# A helical minibinder against a Rhodoblastus cyclic nucleotide-binding domain-containing protein

The starting design is a 79-residue minibinder that lays its second and third helices against a cyclic nucleotide-binding domain-containing protein from Rhodoblastus.

Target sequence: MSLESDVKALARLPIFSAFEPEALKLIAFAAEPVKFGAGDVLFRNGEVSDAGFLILSGSIMLDLGHGTMDNGKIVGPGALIGELALLAPTVHPSTAIARENATTLKLPRSLIRRVLEEFPESARRAREALRQEIEKFGDELDKARRAL

Starting design: SEKEVIEFLRKEANKIEASVQELMKSGTKEEALDFSEKNHELTKEVFELFLKTGNLSYFNIAVVILKLLQKLYKHMFLN

Backbone model:
């Protein structure tokens, strides 16, 4: 039941929408569940990142650290934070702080790489999805150019 | 070598990230569009390198660049 709900949550994410069910099950099974208490820091601005976090419960504040008037952006269940780190090395552009008790799945980049290696049809589908996103974005740029 | 090409492209992606931050802060729509059009050609080229070689580093770099340009686009052209 918990595994099945985790698989559904993963499948709703655009990065994983093309993945085969068995690939999503491996991700959900092998992902590290991580709990945070209110006020806990998930990661700090400028830290090297090698994982993303899927929020299962609770809420996380993302503090961008550049003159925001609010307490930063708040994200809740179903949100993926640190998505850029899933595929390539990067540093966190924000500090993530739990606003309340939160449950997450930590998704290491090494896990995503392993899954793509073990599931070649999911890798093929992800390749086709990326090609389509590249083409779609090109079309959006063409539209913006014409509107100037 | 392929290792050197990948290192070069990672450095280019880092430069793109910095430029996206600067454009979001103080760029014009025309500047952002010029930048995005130029660098989206790089996205396509890196994706083609992935198709030719099968090396996932190119796939990852193409995704990073695409996501950075999409972030800039959303900031400059969408609410």
């Amino acid at each position: 039941m918990s595994l099945e709900s985790d698989v559904k949550a993963l499948a709703r994410l655009p990065i994983f929408s093309a993945f085969e069910p068995e690939a999503l099950k491996l991700i959900a099974f092998a992902a590290e569940p991580v709990k945070f208490g209110a006020g806990d820091v998930l990661f700090r601005n400028g830290e090297v990142s090698d994982a993303g976090f899927l929020i299962l419960s609770g809420s996380i504040m993302l503090d961008l650290g550049h003159g925001t008037m609010d307490n930063g952006k708040i994200v809740g269940p179903g949100a993926l934070i640190g998505e850029l780190a899933l595929l390539a090395p990067t540093v966190h552009p924000s500090t993530a702080i739990a606003r309340e008790n939160a449950t997450t799945l930590k998704l290491p980049r090494s896990l995503i790489r392993r899954v793509l290696e073990e599931f070649p049809e999911s890798a093929r589908r992800a390749r086709e999805a990326l090609r389509q996103e590249i083409e779609k974005f090109g079309d959006e740029l063409d539209k913006a150019r014409r509107a100037l | 070598s392929e290792k050197e090409v990948i290192e070069f492209l990672r450095k280019e992606a880092n430069k793109i990230e910095a430029s996206v931050q600067e454009l979001m802060k103080s760029g014009t729509k025309e500047e952002a569009l010029d930048f995005s059009e130029k660098n989206h050609e790089l996205t396509k080229e890196v994706f083609e390198l992935f198709l030719k070689t099968g090396n996932l580093s190119y796939f990852n770099i193409a995704v990073v660049i695409l996501k950075l340009l999409q972030k800039l686009y959303k900031h400059m052209f969408l609410n």

Residues numbered above 79 are the target's, and lower numbers are the binder's unless stated otherwise. The binder follows the helical stretch from Ala126 to Arg145, covering the hydrophobic Leu130, Ile134, Phe137 and Leu141, while Asp34 and Glu37 form salt bridges with Arg145.

Every structure here is computed, and every outcome is inferred from those models without measurement. Each variant is built on and compared with the template, the best design so far, which changes only when a variant outranks it.

## The helical face from Arg127 to Arg145

The first variant changes Glu37 to Asp, Phe50 to Tyr and Ala62 to Val. Glu37 meets Leu141 and Arg145, Phe50 lies against Arg127, and Ala62 grazes Leu130. Predicted binding is unchanged. Asp37 keeps the salt bridge but leaves Leu141, Tyr50 stays on Arg127, and Val62 reaches Leu130 and Ile134, so gains and losses may cancel.

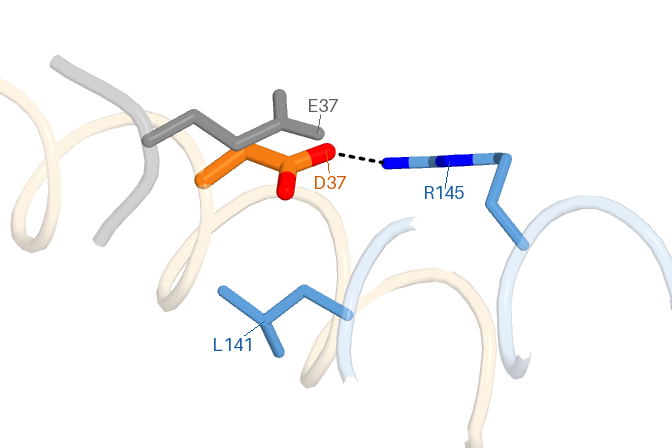
Glu37 to Asp beside Leu141 and Arg145, with the old side chain gray, the new one orange and target residues blue. Dashes in these pictures mark polar contacts in a single prediction; a bond that most other predictions lack is treated as absent in the text.

Met24 to Lys, away from the interface, comes with His40 to Tyr and Asn60 to Phe. His40 hydrogen-bonds to the Ile134 backbone, and Asn60 touches Leu87 and Ala88. The set is predicted to be tolerated. Tyr40 preserves the hydrogen bond, while Phe60 meets Leu87, Ile112 and Leu116.

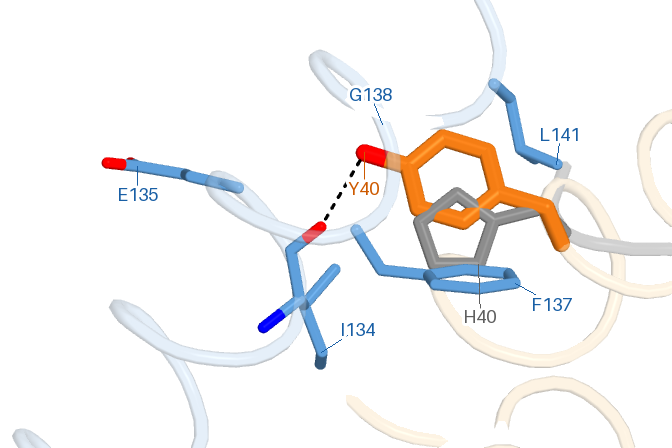
His40 to Tyr among Ile134, Phe137, Gly138 and Leu141.

Tyr73 to Met replaces a ring that contacts Phe137 and Leu141 and hydrogen-bonds to Glu140. The variant ranks level with the template. Methionine keeps both hydrophobic contacts, suggesting that the hydrogen bond is dispensable.

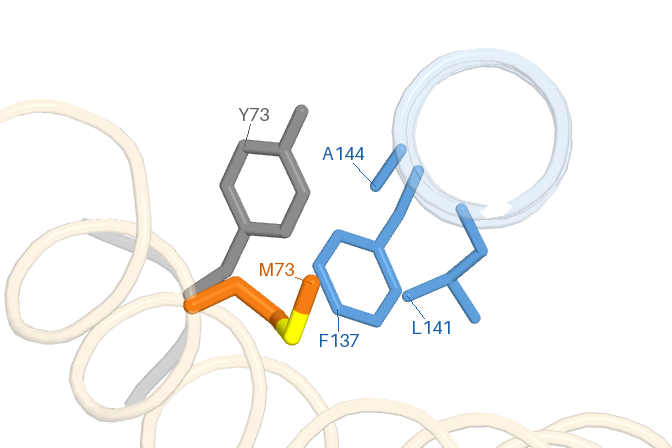
Tyr73 to Met near Phe137, Leu141 and Ala144, with the old binder laid onto the new pose.

Leu69 to Asn puts a polar group where leucine rests on Phe137. This is predicted to be harmless. Asn69 still touches the ring, so the position seems not to require a hydrophobic side chain.

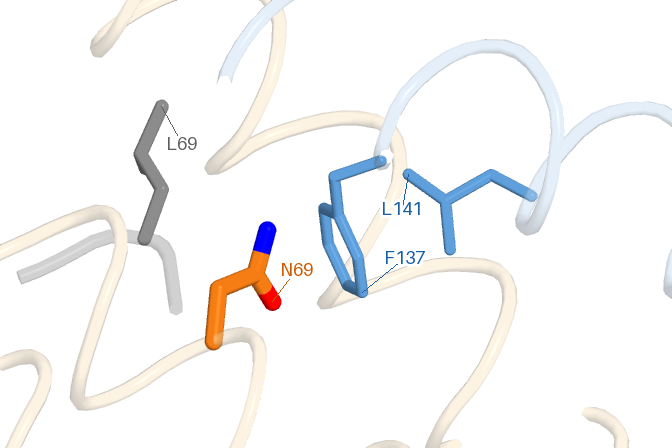
Leu69 to Asn beside Phe137 and Leu141.

## The Pro89 loop and neighboring helices

Arg10 to Tyr alters a helix 1 residue with no lasting target contact. Predicted binding is improved, and the variant becomes the template. Tyr10 settles on Ala88 and Pro89, while Lys67 gains contact with Glu83 and Leu68 with Leu84. Aromatic rings pack well against proline, which may help anchor helix 1 to this loop.

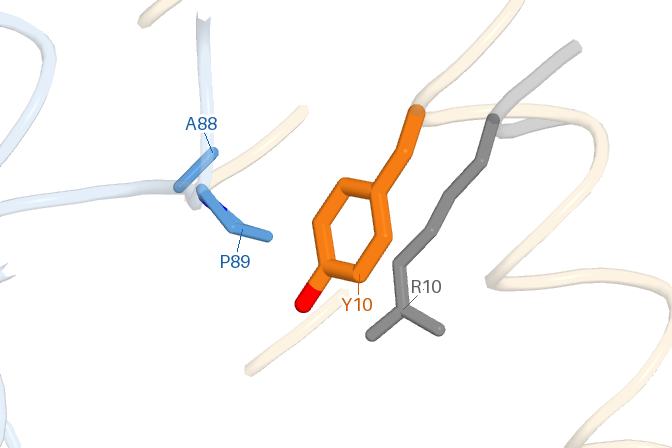
Arg10 to Tyr beside Ala88 and Pro89.

Ser57 to Phe and Val64 to Trp replace a hydrogen-bond partner of Arg113 and a compact contact with Leu84 and Leu87, respectively. The pair ranks worse. Phe57 finds Leu84, but Trp64 makes no stable contact, and the salt bridge from Lys67 to Glu83 disappears. One or both rings may be too bulky here.

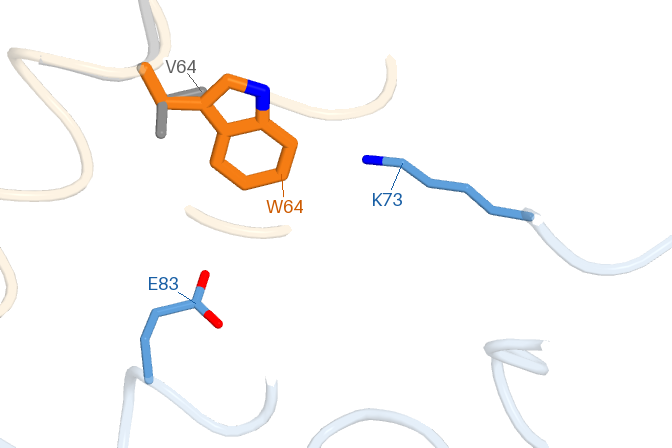
Val64 to Trp near the target's Lys73 and Glu83, with the old binder laid onto the new pose.

Next come Leu56 to Lys and Phe77 to Val. Leu56 lies against Arg113 and Leu116, and Phe77 against Ala144. Together they are predicted to be harmful. Lys56 only brushes Glu117, Val77 falls short of the target, and Ser57 loses its bond to Arg113. Lost packing at either site, or a positive charge near Arg113, could be responsible.

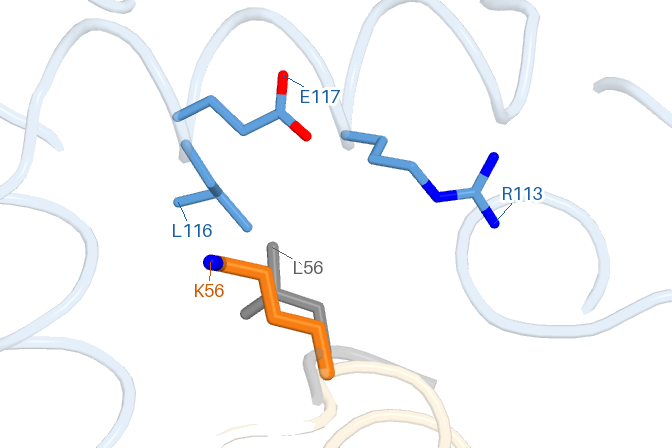
Leu56 to Lys among Arg113, Leu116 and Glu117.

## Around Phe137 and Leu130

Tyr73 to Phe removes the hydroxyl from a ring touching Phe137, Glu140 and Leu141. Predicted binding stays the same. Phe73 retains those neighbors and adds Ala144, again implying that the hydroxyl contributes little.

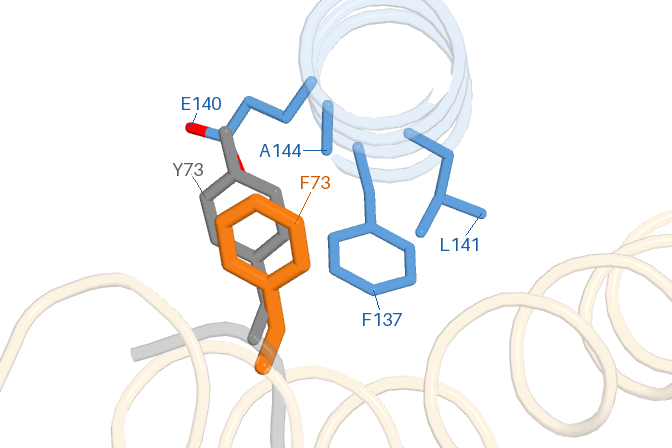
Tyr73 to Phe among Phe137, Glu140, Leu141 and Ala144.

Ala62 to Leu and Val63 to Leu enlarge adjacent residues, the first skimming Leu130 and the second seated on Leu87 and Leu130. The variant is far inferior by the score. Leu62 reaches Leu130 and Ile134, but Leu63 trades its partners for the target's Ile15, and the polar links to Arg113 and Glu83 break. Valine at 62 makes the same contacts in a tolerated variant, so crowding at 63 is the likelier cause, though neither leucine is tested alone.

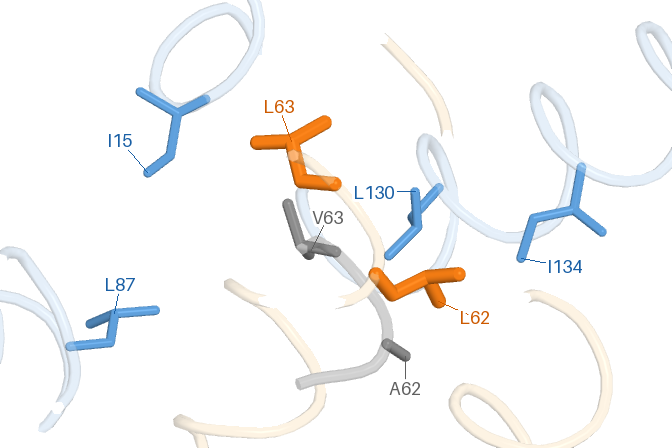
Val63 to Leu and Ala62 to Leu with the target's Ile15, Leu87, Leu130 and Ile134.

Phe50 to Trp widens the ring lying on Arg127. Predicted binding is reduced. Trp50 keeps that contact, yet Glu37 leaves Leu141 and Ser57 no longer bonds to Arg113. The local contacts do not explain the result, though the larger ring may nudge the whole binder.

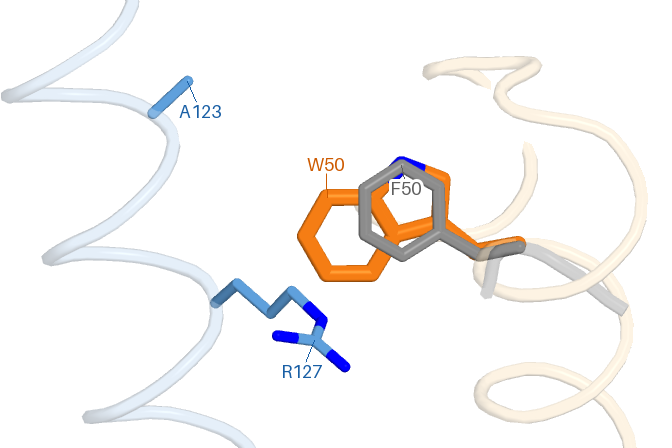
Phe50 to Trp beside Ala123 and Arg127.

Another variant combines Asn60 to Gly, Val63 to Ala and Tyr73 to Phe. Asn60 hydrogen-bonds to the Leu87 backbone, Val63 touches Leu87 and Leu130, and Tyr73 meets Phe137, Glu140 and Leu141. The combination is predicted to be advantageous, and all three mutations enter the template. Gly60 makes only slight contact, Ala63 keeps both leucines, and Phe73 adds Ala144. Nearby, Val64 gains Thr90, Leu66 gains Ile134 and Lys67 gains Leu87. Since Phe73 alone is neutral, shrinking 60, 63 or both probably lets helix 3 sit closer.

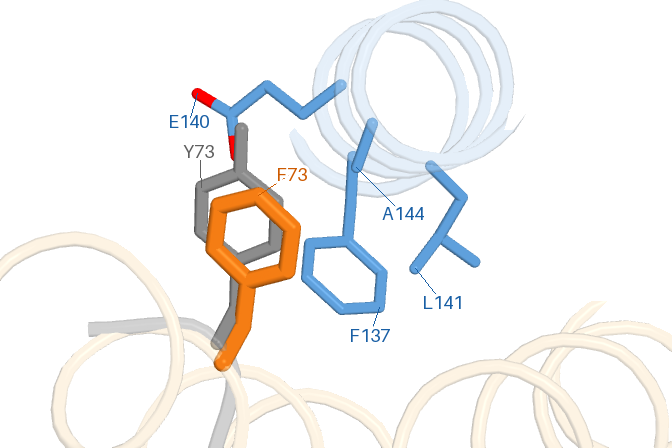
Tyr73 to Phe with Phe137, Glu140, Leu141 and Ala144.

## Helix 1 and the rim of the interface

Gln21 to Leu, Asn55 to Tyr and Gln70 to Phe replace three amides. Gln21 grazes Pro93, Asn55 grazes Arg113, and Gln70 hydrogen-bonds to Glu133 while touching Phe137. The variant ranks far worse. Leu21 finds the target's Met69, Tyr55 has no regular partner, and Phe70 keeps only Phe137. Hydrogen bonds from Asn14 to Val91 and Ser57 to Arg113 also vanish, so the combined polar losses may explain the drop.

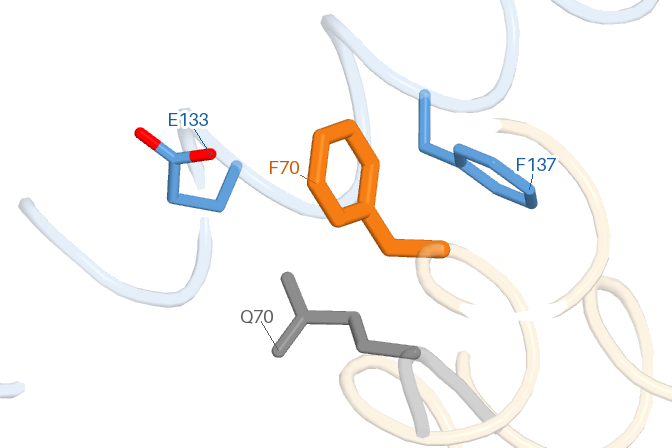
Gln70 to Phe beside Glu133 and Phe137.

Phe8 to Tyr modifies a residue that does not engage the target. It is predicted to be harmless, presumably because tyrosine also stays outside the interface.

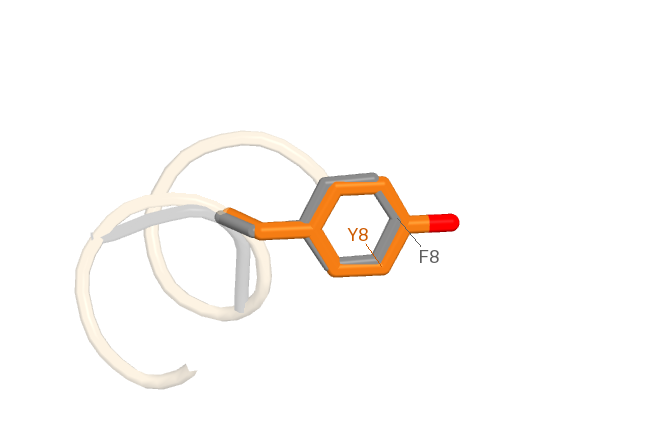
Phe8 to Tyr, with no target residue close enough to draw.

Tyr10 to Met and Phe73 to Trp change the ring on Ala88 and Pro89 and the ring spanning Phe137 to Ala144. The pair is predicted to be damaging. Met10 holds only Pro89, Trp73 keeps the same neighbors, and helix 3 loses contacts with Leu84, Leu87 and Thr90. Given the earlier tolerance at 73, losing Tyr10 is the more plausible cause, although tryptophan's bulk may contribute.

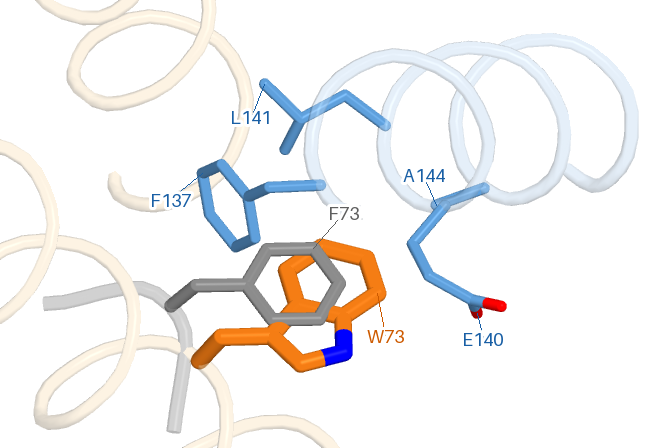
Phe73 to Trp among Phe137, Glu140, Leu141 and Ala144.

Glu22 to Lys reverses a charge with no persistent target partner. Predicted binding is unchanged, probably because Lys22 finds no partner either.

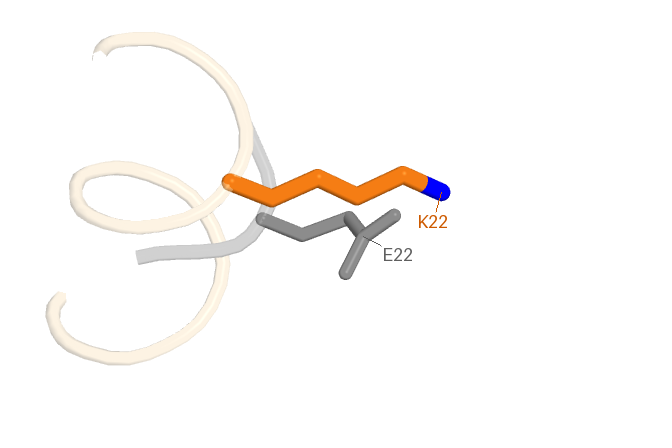
Glu22 to Lys, with no target residue near enough to show.

Asn14 to Tyr, Phe59 to Leu and Leu66 to Asn arrive together. Asn14 bonds to the Val91 backbone, Phe59 covers Ala126 and Leu130, and Leu66 touches Glu133, Ile134 and Phe137. The variant ranks about the same. Tyr14 rests on Val91, Leu59 keeps Leu130 and Asn66 keeps Ile134. A new hydrogen bond from Asn55 to Arg113 may partly offset the thinner packing and the bonds lost at 14, 40 and 70.

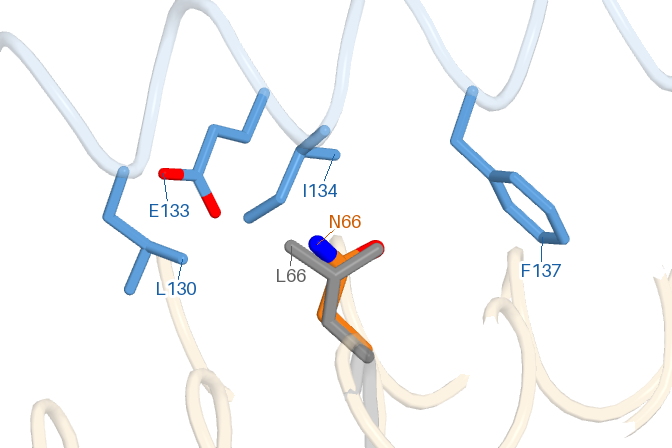
Leu66 to Asn among Leu130, Glu133, Ile134 and Phe137.

Glu17 to Gln is paired with Ser36 to Ala. Glu17 lightly touches Val91 and Pro93, and Ser36 rests on Leu141. The pair is predicted to be helpful and is kept. Gln17 hydrogen-bonds to the Val91 backbone and lies against Pro93, Asn14 gains Thr90, and Ala36 only skims Leu141. Unlike a carboxylate, an amide can donate a hydrogen bond, which may suit this loop, but the two mutations are not separated.

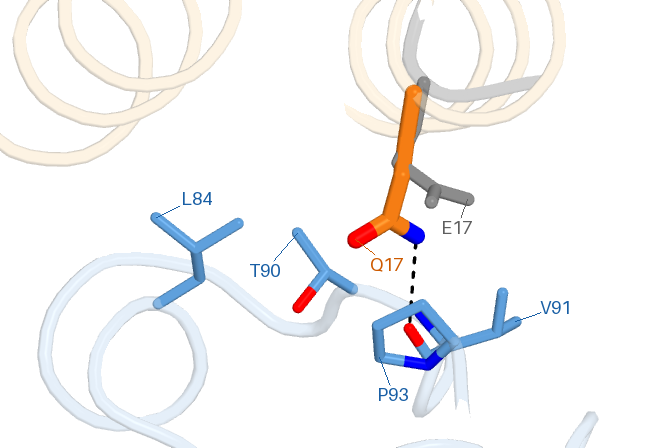
Glu17 to Gln near Leu84, Thr90, Val91 and Pro93.

## The whole interface

This last variant is the best overall and ranks far better than the start, with a confidently predicted interface. It carries Arg10 to Tyr, Glu17 to Gln, Ser36 to Ala, Asn60 to Gly, Val63 to Ala and Tyr73 to Phe.

Final design: SEKEVIEFLYKEANKIQASVQELMKSGTKEEALDFAEKNHELTKEVFELFLKTGNLSYFGIAAVILKLLQKLFKHMFLN

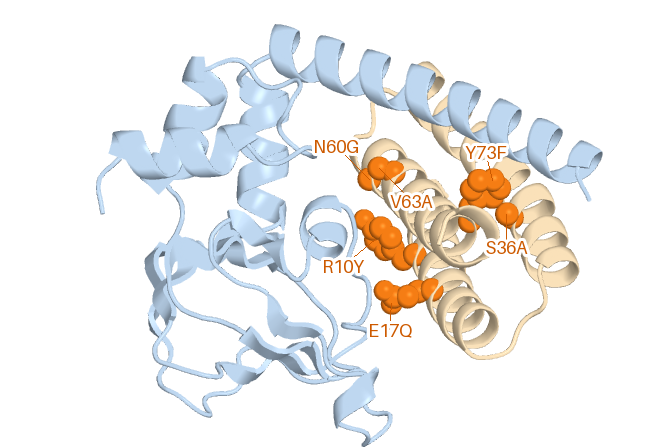
The final complex, with the target pale blue, the binder pale orange and side chains that differ from the start as orange spheres.

The predictions favor hydrophobic cover along the target's helical face, supplied by Leu33, Phe47, Phe50, Phe59, Leu66 and Phe73, with acids at 34 and 37 facing Arg145 and a hydrogen-bonding ring at 40. Positions 59, 66, 69 and 73 allow some variation. At the loop from Ala88 to Pro93, the models prefer tyrosine at 10, and the best design adds backbone hydrogen bonds from amides at 14 and 17.

Near Leu87, the favored arrangement has small residues at 60 and 63, valine at 64, leucine at 56 and Lys67 paired with Glu83. The predictions argue against tryptophan at 50 and against combinations that add bulk at 57, 62, 63 or 64 or remove several polar contacts at once. Every variant that loses the bond from Ser57 to Arg113 ranks worse, making it a useful sign of a well-seated binder, though not a proven cause.